Q: The target is a HicB-like antitoxin domain-containing protein from Oxalobacteraceae, and the starting design is an 84-residue minibinder.

Target: MDIPILIQKHGGSRYGVTVPDIPGCTTSGETVDRAMSNATKAIYGHVGQLVEQGKAFELKASEVEYLSREPSYADGIWALVSLDLARLDDPPLG

Starting design: NEILAVQIFEDDDGAAYMITYRDEDEPDPNTYYKIIFGYSKGPTKSTEIDLDNFSEEDREEIFEELIEMAEDFLDKLEAKRKAQ

Structure prediction before any mutation:
């Protein structure tokens, strides 16, 4: 599953991250690669809570083509975080 | 960071880049990232850089250069937005 993220620069020295499929999941980084790393940690935290609550079905991965039609998403670059959902849904191995 | 692939999408109007990589500090070996930036009308023809021709040291330099290019692209977008 490839989770789309939007990386934007909003003045100042940091790169901001929005995750359209996870409302309220935002972060930033001093560099693009640091912003990517921070976004991944935030996404794993959110997905972990969904799994713990039995709500993994609520996670979806929208297509960038459709997301990019929104005017507020026009000024940035798209990135993808590839997740292995089978690992997240499996019980711990003993 | 470990570069896994670099694809360049070119047309008469410009170029777009797709970088696939893994964070060496990430404990999950199945997690990887793609960053897409630049200008292209869509996937028409892509060229994949043969990373096997580069040493590990050269690949690290390539990754840093590509990240700087992505940051420069974002800086240009910000500058255009502020000029409006």
């Amino acid at each position: 599953m490839d989770i789309p993220i939007l990386i934007q620069k909003h003045g100042g020295s940091r790169y901001g991250v929005t995750v359209p499929d996870i409302p309220g999941c935002t972060t930033s980084g001093e560099t693009v690669d640091r912003a990517m790393s921070n976004a991944t940690k935030a996404i794993y935290g959110h997905v972990g809570q969904l799994v713990e609550q039995g709500k993994a079905f609520e996670l979806k991965a929208s297509e960038v083509e459709y997301l990019s039609r929104e005017p507020s998403y026009a000024d940035g670059i798209w990135a993808l975080v590839s997740l292995d959902l089978a690992r997240l849904d499996d019980p711990p191995l003993g | 960071n470990e570069i896994l692939a670099v694809q360049i999408f070119e047309d008469d109007d410009g170029a777009a880049y797709m970088i696939t990589y893994r964070d060496e500090d990430e404990p999950d070996p199945n997690t990887y990232y793609k960053i897409i930036f630049g200008y292209s009308k869509g996937p028409t023809k892509s060229t994949e850089i043969d990373l096997d021709n580069f040493s590990e040291e050269d690949r690290e330099e390539i990754f840093e250069e590509l990240i700087e290019m992505a940051e420069d692209f974002l800086d240009k977008l910000e500058a255009k937005r502020k000029a409006q």

How does the binder sit?

A: Its third strand pairs with the target's backbone at Trp78, Leu80 and Ser82, while its helix covers a patch around target Tyr15, Val32 and Ile77. Every structure and binding effect described here is computed, not measured.

Q: The first variant mutates binder Ile35 to Val and Glu71 to Lys. What happens?

A: Ile35 rests on target Met36; Glu71 lies against target Tyr15, Thr31 and Val32, hydrogen-bonding to Val32's backbone. The modelled interaction gets far weaker than in the parent, the best design so far. Val35 still reaches Met36, but Lys71 only grazes its site, so the lost hydrogen bond is a likely cause.

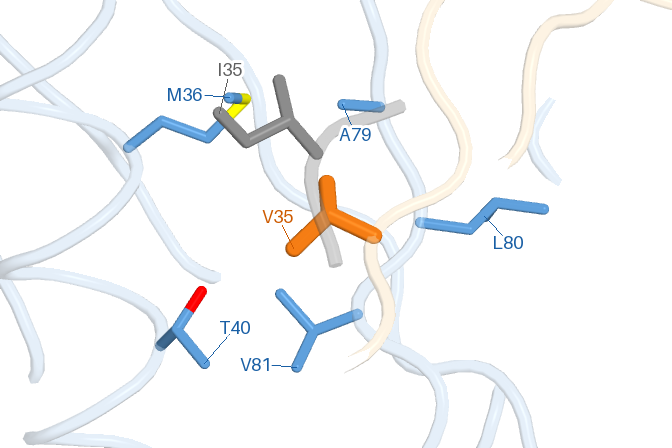
Ile35 to Val near target Met36 and Ala79, overlaid on the variant's pose, with the old side chain gray, the new orange and target residues blue. Only one of the repeated predictions is pictured each time, with dashes for its possible hydrogen bonds; the description keeps to bonds found in a majority of the models.

Q: What about Ile36 to Val with Glu71 to Asp?

A: Ile36 pairs with target Trp78, and Glu71 holds target Val32's backbone. This variant is less likely to bind, by the model. Val36 keeps the pairing, while Asp71 bonds to target Tyr15 instead, probably being too short to reach Val32.

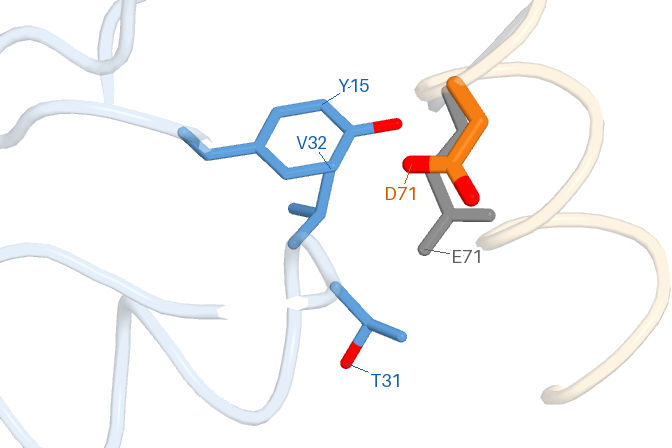
Glu71 to Asp beside target Tyr15, Thr31 and Val32.

Q: And Phe73 to Tyr with Glu78 to Val, both in the helix?

A: Phe73 touches target Ile77; Glu78 touches target Lys9 and bonds to Gly11's backbone. The modelled interaction stays about the same, and the parent is kept. Both replacements preserve the packing. The Gly11 bond goes, as does binder Arg81's bond to Lys9, suggesting neither is essential.

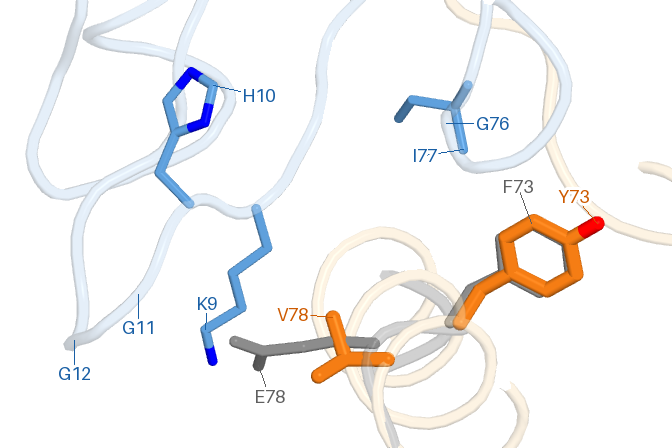
Glu78 to Val and Phe73 to Tyr near target Lys9, Gly11 and Ile77.

Q: How do Asp28 to Asn, Tyr32 to Leu and Ile36 to Ser fare?

A: Loop residue Asp28 bonds to target Tyr44 and forms a salt bridge with Arg87; Tyr32 and Ile36 pair with target Ser82 and Trp78. The modelled interaction gets stronger, making this the parent. Asn28 lies against target Tyr44 and Asp84, and binder Asn30 also meets Asp84. Both strand pairings survive, as backbone bonds can with different side chains. No single mutation can be credited.

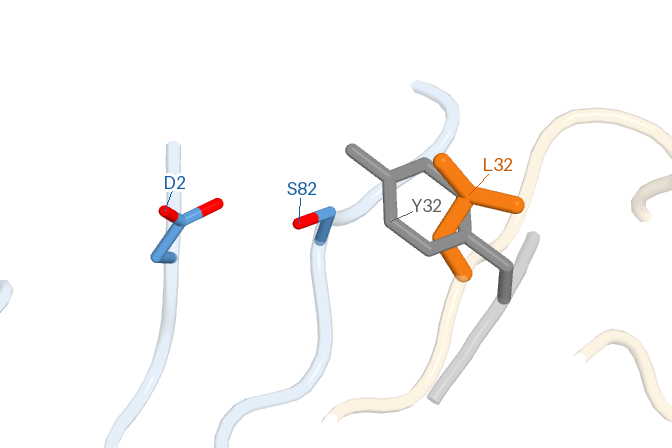
Tyr32 to Leu near target Asp2 and Ser82.

Q: What comes of Phe37 to Met and Ala70 to Ile?

A: Phe37 sits on target Ile77, which Ala70 just brushes. By the model, binding is far less likely. Both new residues contact Ile77, and Ile70 adds target Val32, but binder Ser36 loses its strand pairing. Extra bulk under the helix may pry the strand loose.

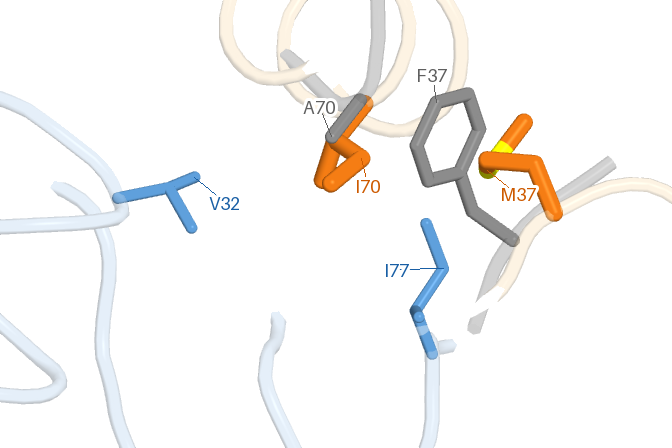
Ala70 to Ile and Phe37 to Met beside target Val32 and Ile77.

Q: What about Asp23 to Ser, Glu71 to Trp and Leu74 to His?

A: Asp23 skims target Ser37, Glu71 holds target Val32, and Leu74 nestles among target Ile7, Tyr15, Gly76 and Ile77. The modelled interaction gets much weaker. The binder shifts: Ser23 has no lasting contact, Trp71 spreads over target Ile7 and Tyr15 without the backbone bond, and His74 turns to target Asp75 and Gly76. The large ring plausibly displaces the helix.

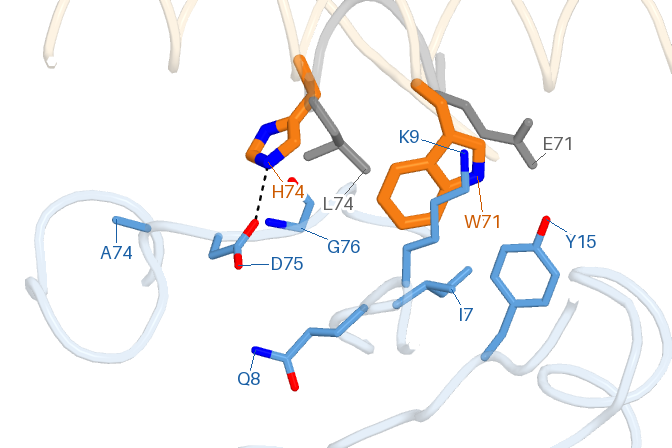
Glu71 to Trp and Leu74 to His near target Ile7, Tyr15 and Asp75, overlaid on the variant's pose.

Q: And Leu32 to Val with binder Asp75 to Phe?

A: Leu32 pairs with target Ser82, and Asp75 forms a salt bridge with target Lys9. The variant is about as likely to bind, by the model, so the parent stays. Val32 keeps the pairing and Phe75 hardly reaches Lys9, suggesting that bridge contributes little.

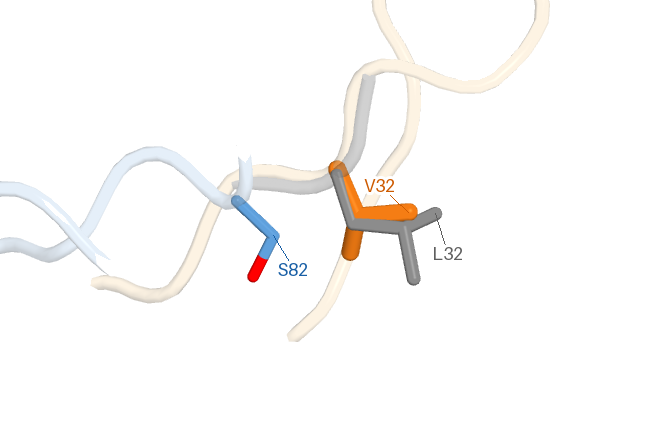
Leu32 to Val beside target Ser82.

Q: What do Asn30 to Met, Phe73 to Glu and Arg81 to Asn do?

A: The original residues contact target Asp84, Ile77 and Asp75, respectively, the last through a salt bridge. The modelled interaction becomes far weaker. In a shifted pose, Met30 meets target Arg87 and Asn81 hydrogen-bonds to Asp75. Glu73 puts a charge against hydrophobic Ile77, which may be part of the cost.

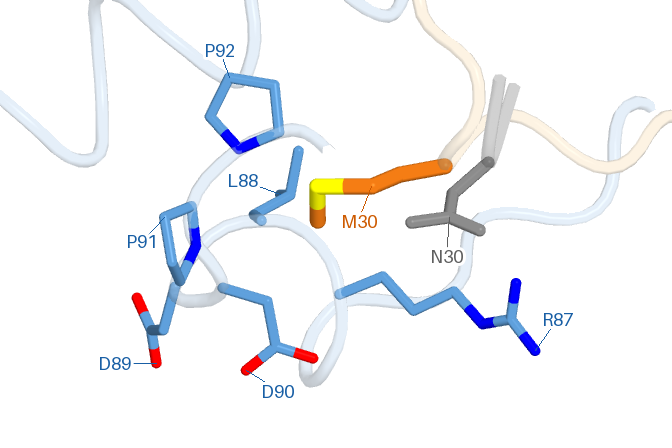
Asn30 to Met near target Arg87 and Leu88, overlaid on the variant's pose.

Q: How about Tyr21 to Asn and Ile35 to Glu?

A: Tyr21, on the second strand, lightly touches target Asp33 and Met36; Ile35 rests on Met36. Binding is much less likely, by the model. Neither replacement holds a contact, and the binder moves so that its Gln7 pairs with target Trp78. A carboxylate probably suits the greasy Met36 surface poorly.

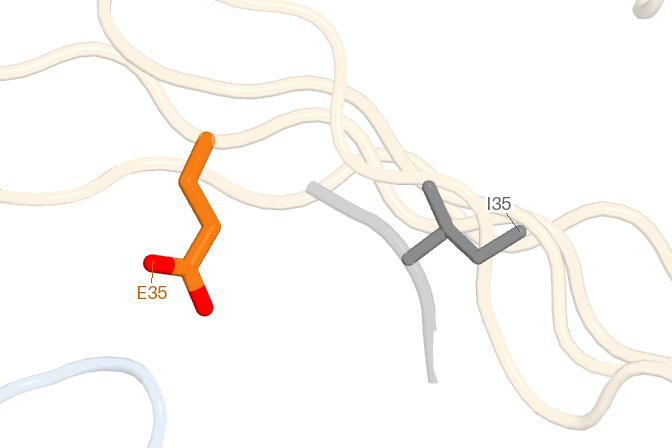
Ile35 to Glu, overlaid on the variant's pose, with no target residue near enough to draw.

Q: What happens with Asn1 to Ser and Pro27 to Asp?

A: These loop residues only graze target Asp33 and Arg87, respectively. The modelled interaction gets stronger, and this becomes the parent. Ser1 has no stable contact, but binder Asp27 and Asp25 both form salt bridges with target Lys41, while Asn28 moves onto target Ser37 and Thr40. Matching Lys41's positive charge is the likely benefit.

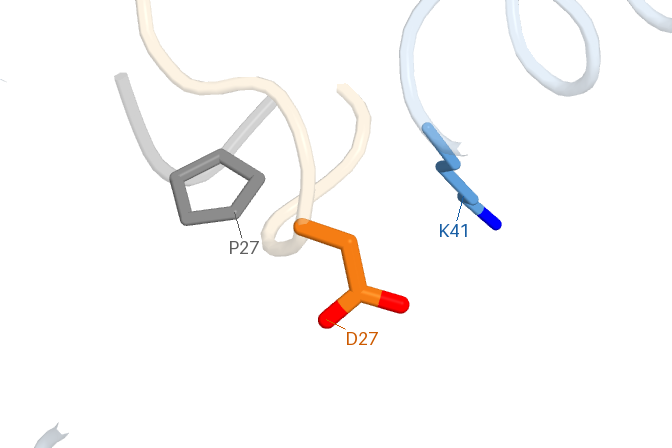
Pro27 to Asp beside target Lys41.

Q: And Lys34 to Arg with Glu78 to Lys?

A: Lys34 pairs with target Leu80; Glu78 contacts target Lys9 and Gly11. By the model, this variant is far less likely to bind. It cannot be placed reliably, so contacts offer no explanation, though repulsion between Lys78 and target Lys9 is possible.

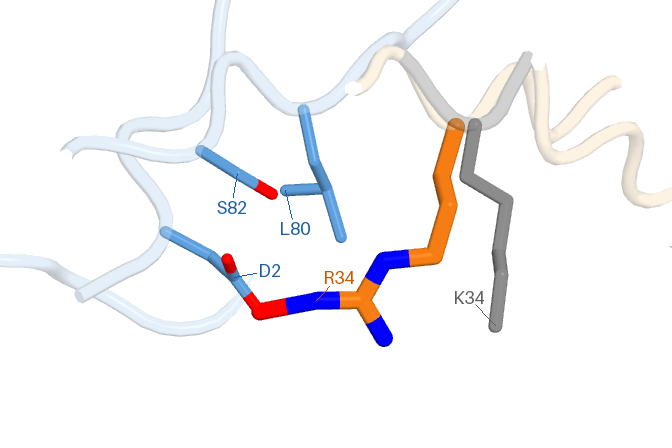
Lys34 to Arg near target Asp2, Leu80 and Ser82.

Q: What about Asn28 to Ser, Ala70 to Trp and Glu71 to Ile?

A: Asn28 bonds to target Ser37's backbone, Ala70 brushes target Ile77, and Glu71 bonds to target Val32. The modelled interaction gets far weaker, with no dependable pose. Tryptophan may crowd the interface, and isoleucine's side chain cannot hydrogen-bond.

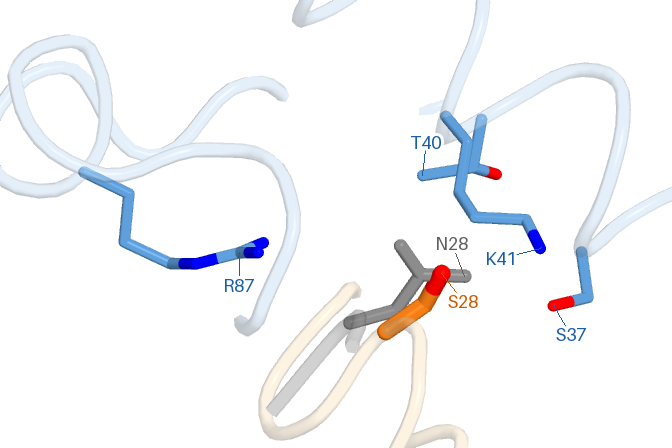
Asn28 to Ser near target Ser37, Thr40 and Lys41.

Q: And Glu71 to Ile with Leu74 to Asp?

A: Both original residues press on the patch around target Tyr15. Binding is again far less likely, by the model, and the binder's placement is uncertain. Presumably the chemistry is reversed: a hydrocarbon faces a backbone donor, and a charge faces a hydrophobic surface.

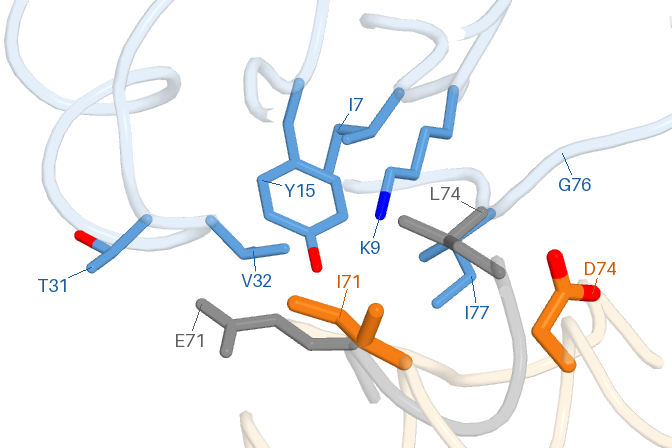
Leu74 to Asp and Glu71 to Ile, laid onto the parent's pose, near target Ile7, Tyr15, Val32 and Ile77.

Q: What do Val6 to Leu and Glu78 to Leu do?

A: Val6, on the first strand, has no regular target contact; Glu78 meets target Lys9 and Gly11. This variant is more likely to bind, by the model, and becomes the parent. Leu78 lies along target Lys9 and His10, perhaps a better fit than the hydrogen bond it replaces. Leu6 stays off the target but could help indirectly.

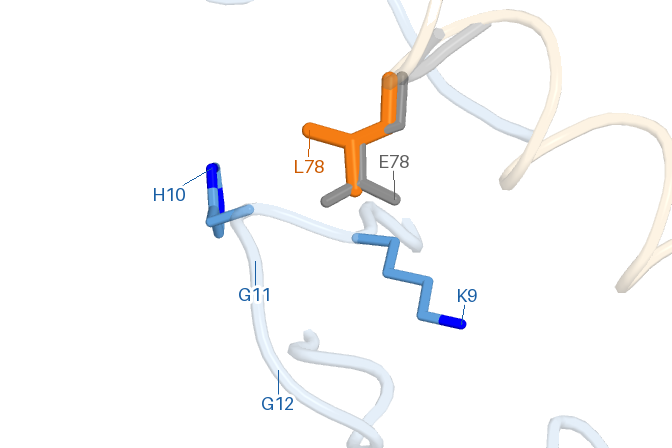
Glu78 to Leu beside target Lys9, His10 and Gly11.

Q: How do Asp27 to Met and Phe37 to Tyr fare?

A: Asp27 engages target Lys41 and Arg87, and Phe37 sits on target Ile77. The modelled interaction gets much weaker. The binder adopts a different pose, where neither replacement keeps a contact. Losing the salt bridge or burying a hydroxyl could be responsible.

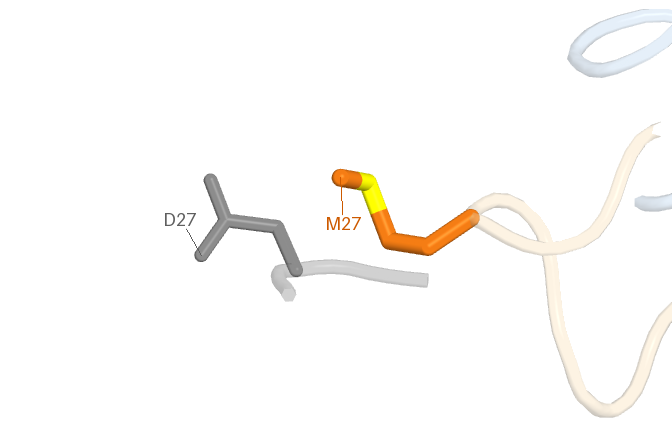
Asp27 to Met, overlaid on the variant's pose, with no target residue near enough to draw.

Q: What about Tyr33 to Leu and Phe63 to Tyr?

A: Tyr33 fits against target Met36, Thr40 and Val81, hydrogen-bonding to Thr40; Phe63 touches target Asp33. By the model, binding is far less likely. Tyr63 gains a bond to Asp33, but Leu33 loses its hold, the binder shifts, and its Asp25 parts from target Lys41. Leucine probably lacks the necessary reach and hydroxyl.

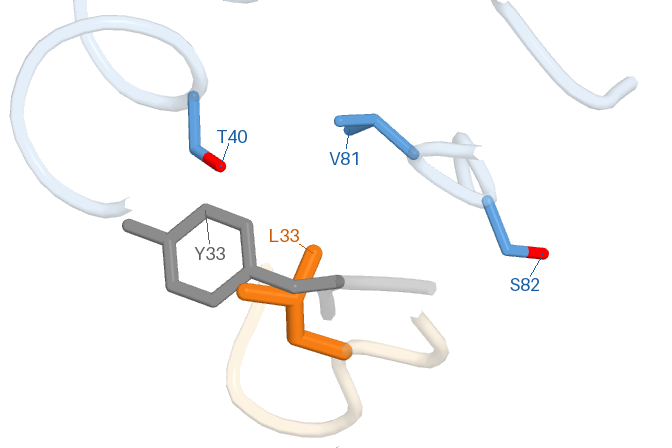
Tyr33 to Leu near target Thr40, Val81 and Ser82, overlaid on the variant's pose.

Q: Which design is best overall?

A: The one carrying Asn1 to Ser, Val6 to Leu, Pro27 to Asp, Asp28 to Asn, Tyr32 to Leu, Ile36 to Ser and Glu78 to Leu. Its modelled interaction is far stronger than the starting design's, and its interface is confidently predicted.

Final design: SEILALQIFEDDDGAAYMITYRDEDEDNPNTLYKISFGYSKGPTKSTEIDLDNFSEEDREEIFEELIEMAEDFLDKLLAKRKAQ

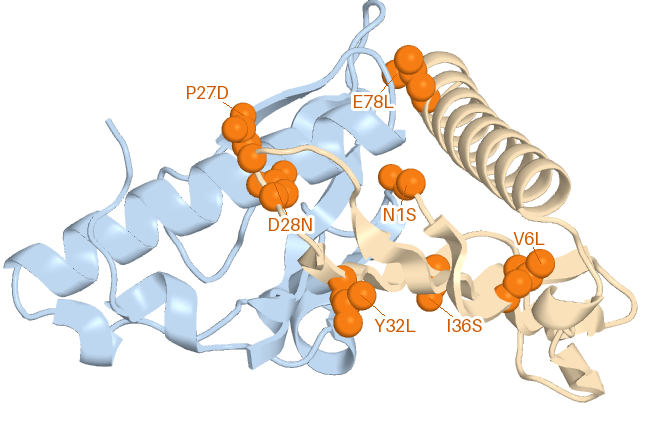
The final complex, with the target pale blue, the binder pale orange and side chains that differ from the start as orange spheres.

Q: What does this target want from a binder?

A: The predictions favor a strand paired with target Trp78, Leu80 and Ser82, with some freedom of side chain at binder positions 32 and 36. Along it, they favor Tyr33 reaching target Thr40, hydrophobic Ile35, and Phe37 on target Ile77. On the helix, they favor a small residue at 70, Glu71 for target Val32's backbone, an aromatic ring at 73, and leucines at 74 and 78. In the loop, acidic residues at 25 and 27 suit target Lys41.

They disfavor replacing binder Glu71, adding bulk at 70, putting acids at 35, 73 or 74, and possibly placing a positive charge at 78. Because the mutations come in groups, each of these preferences is an inference.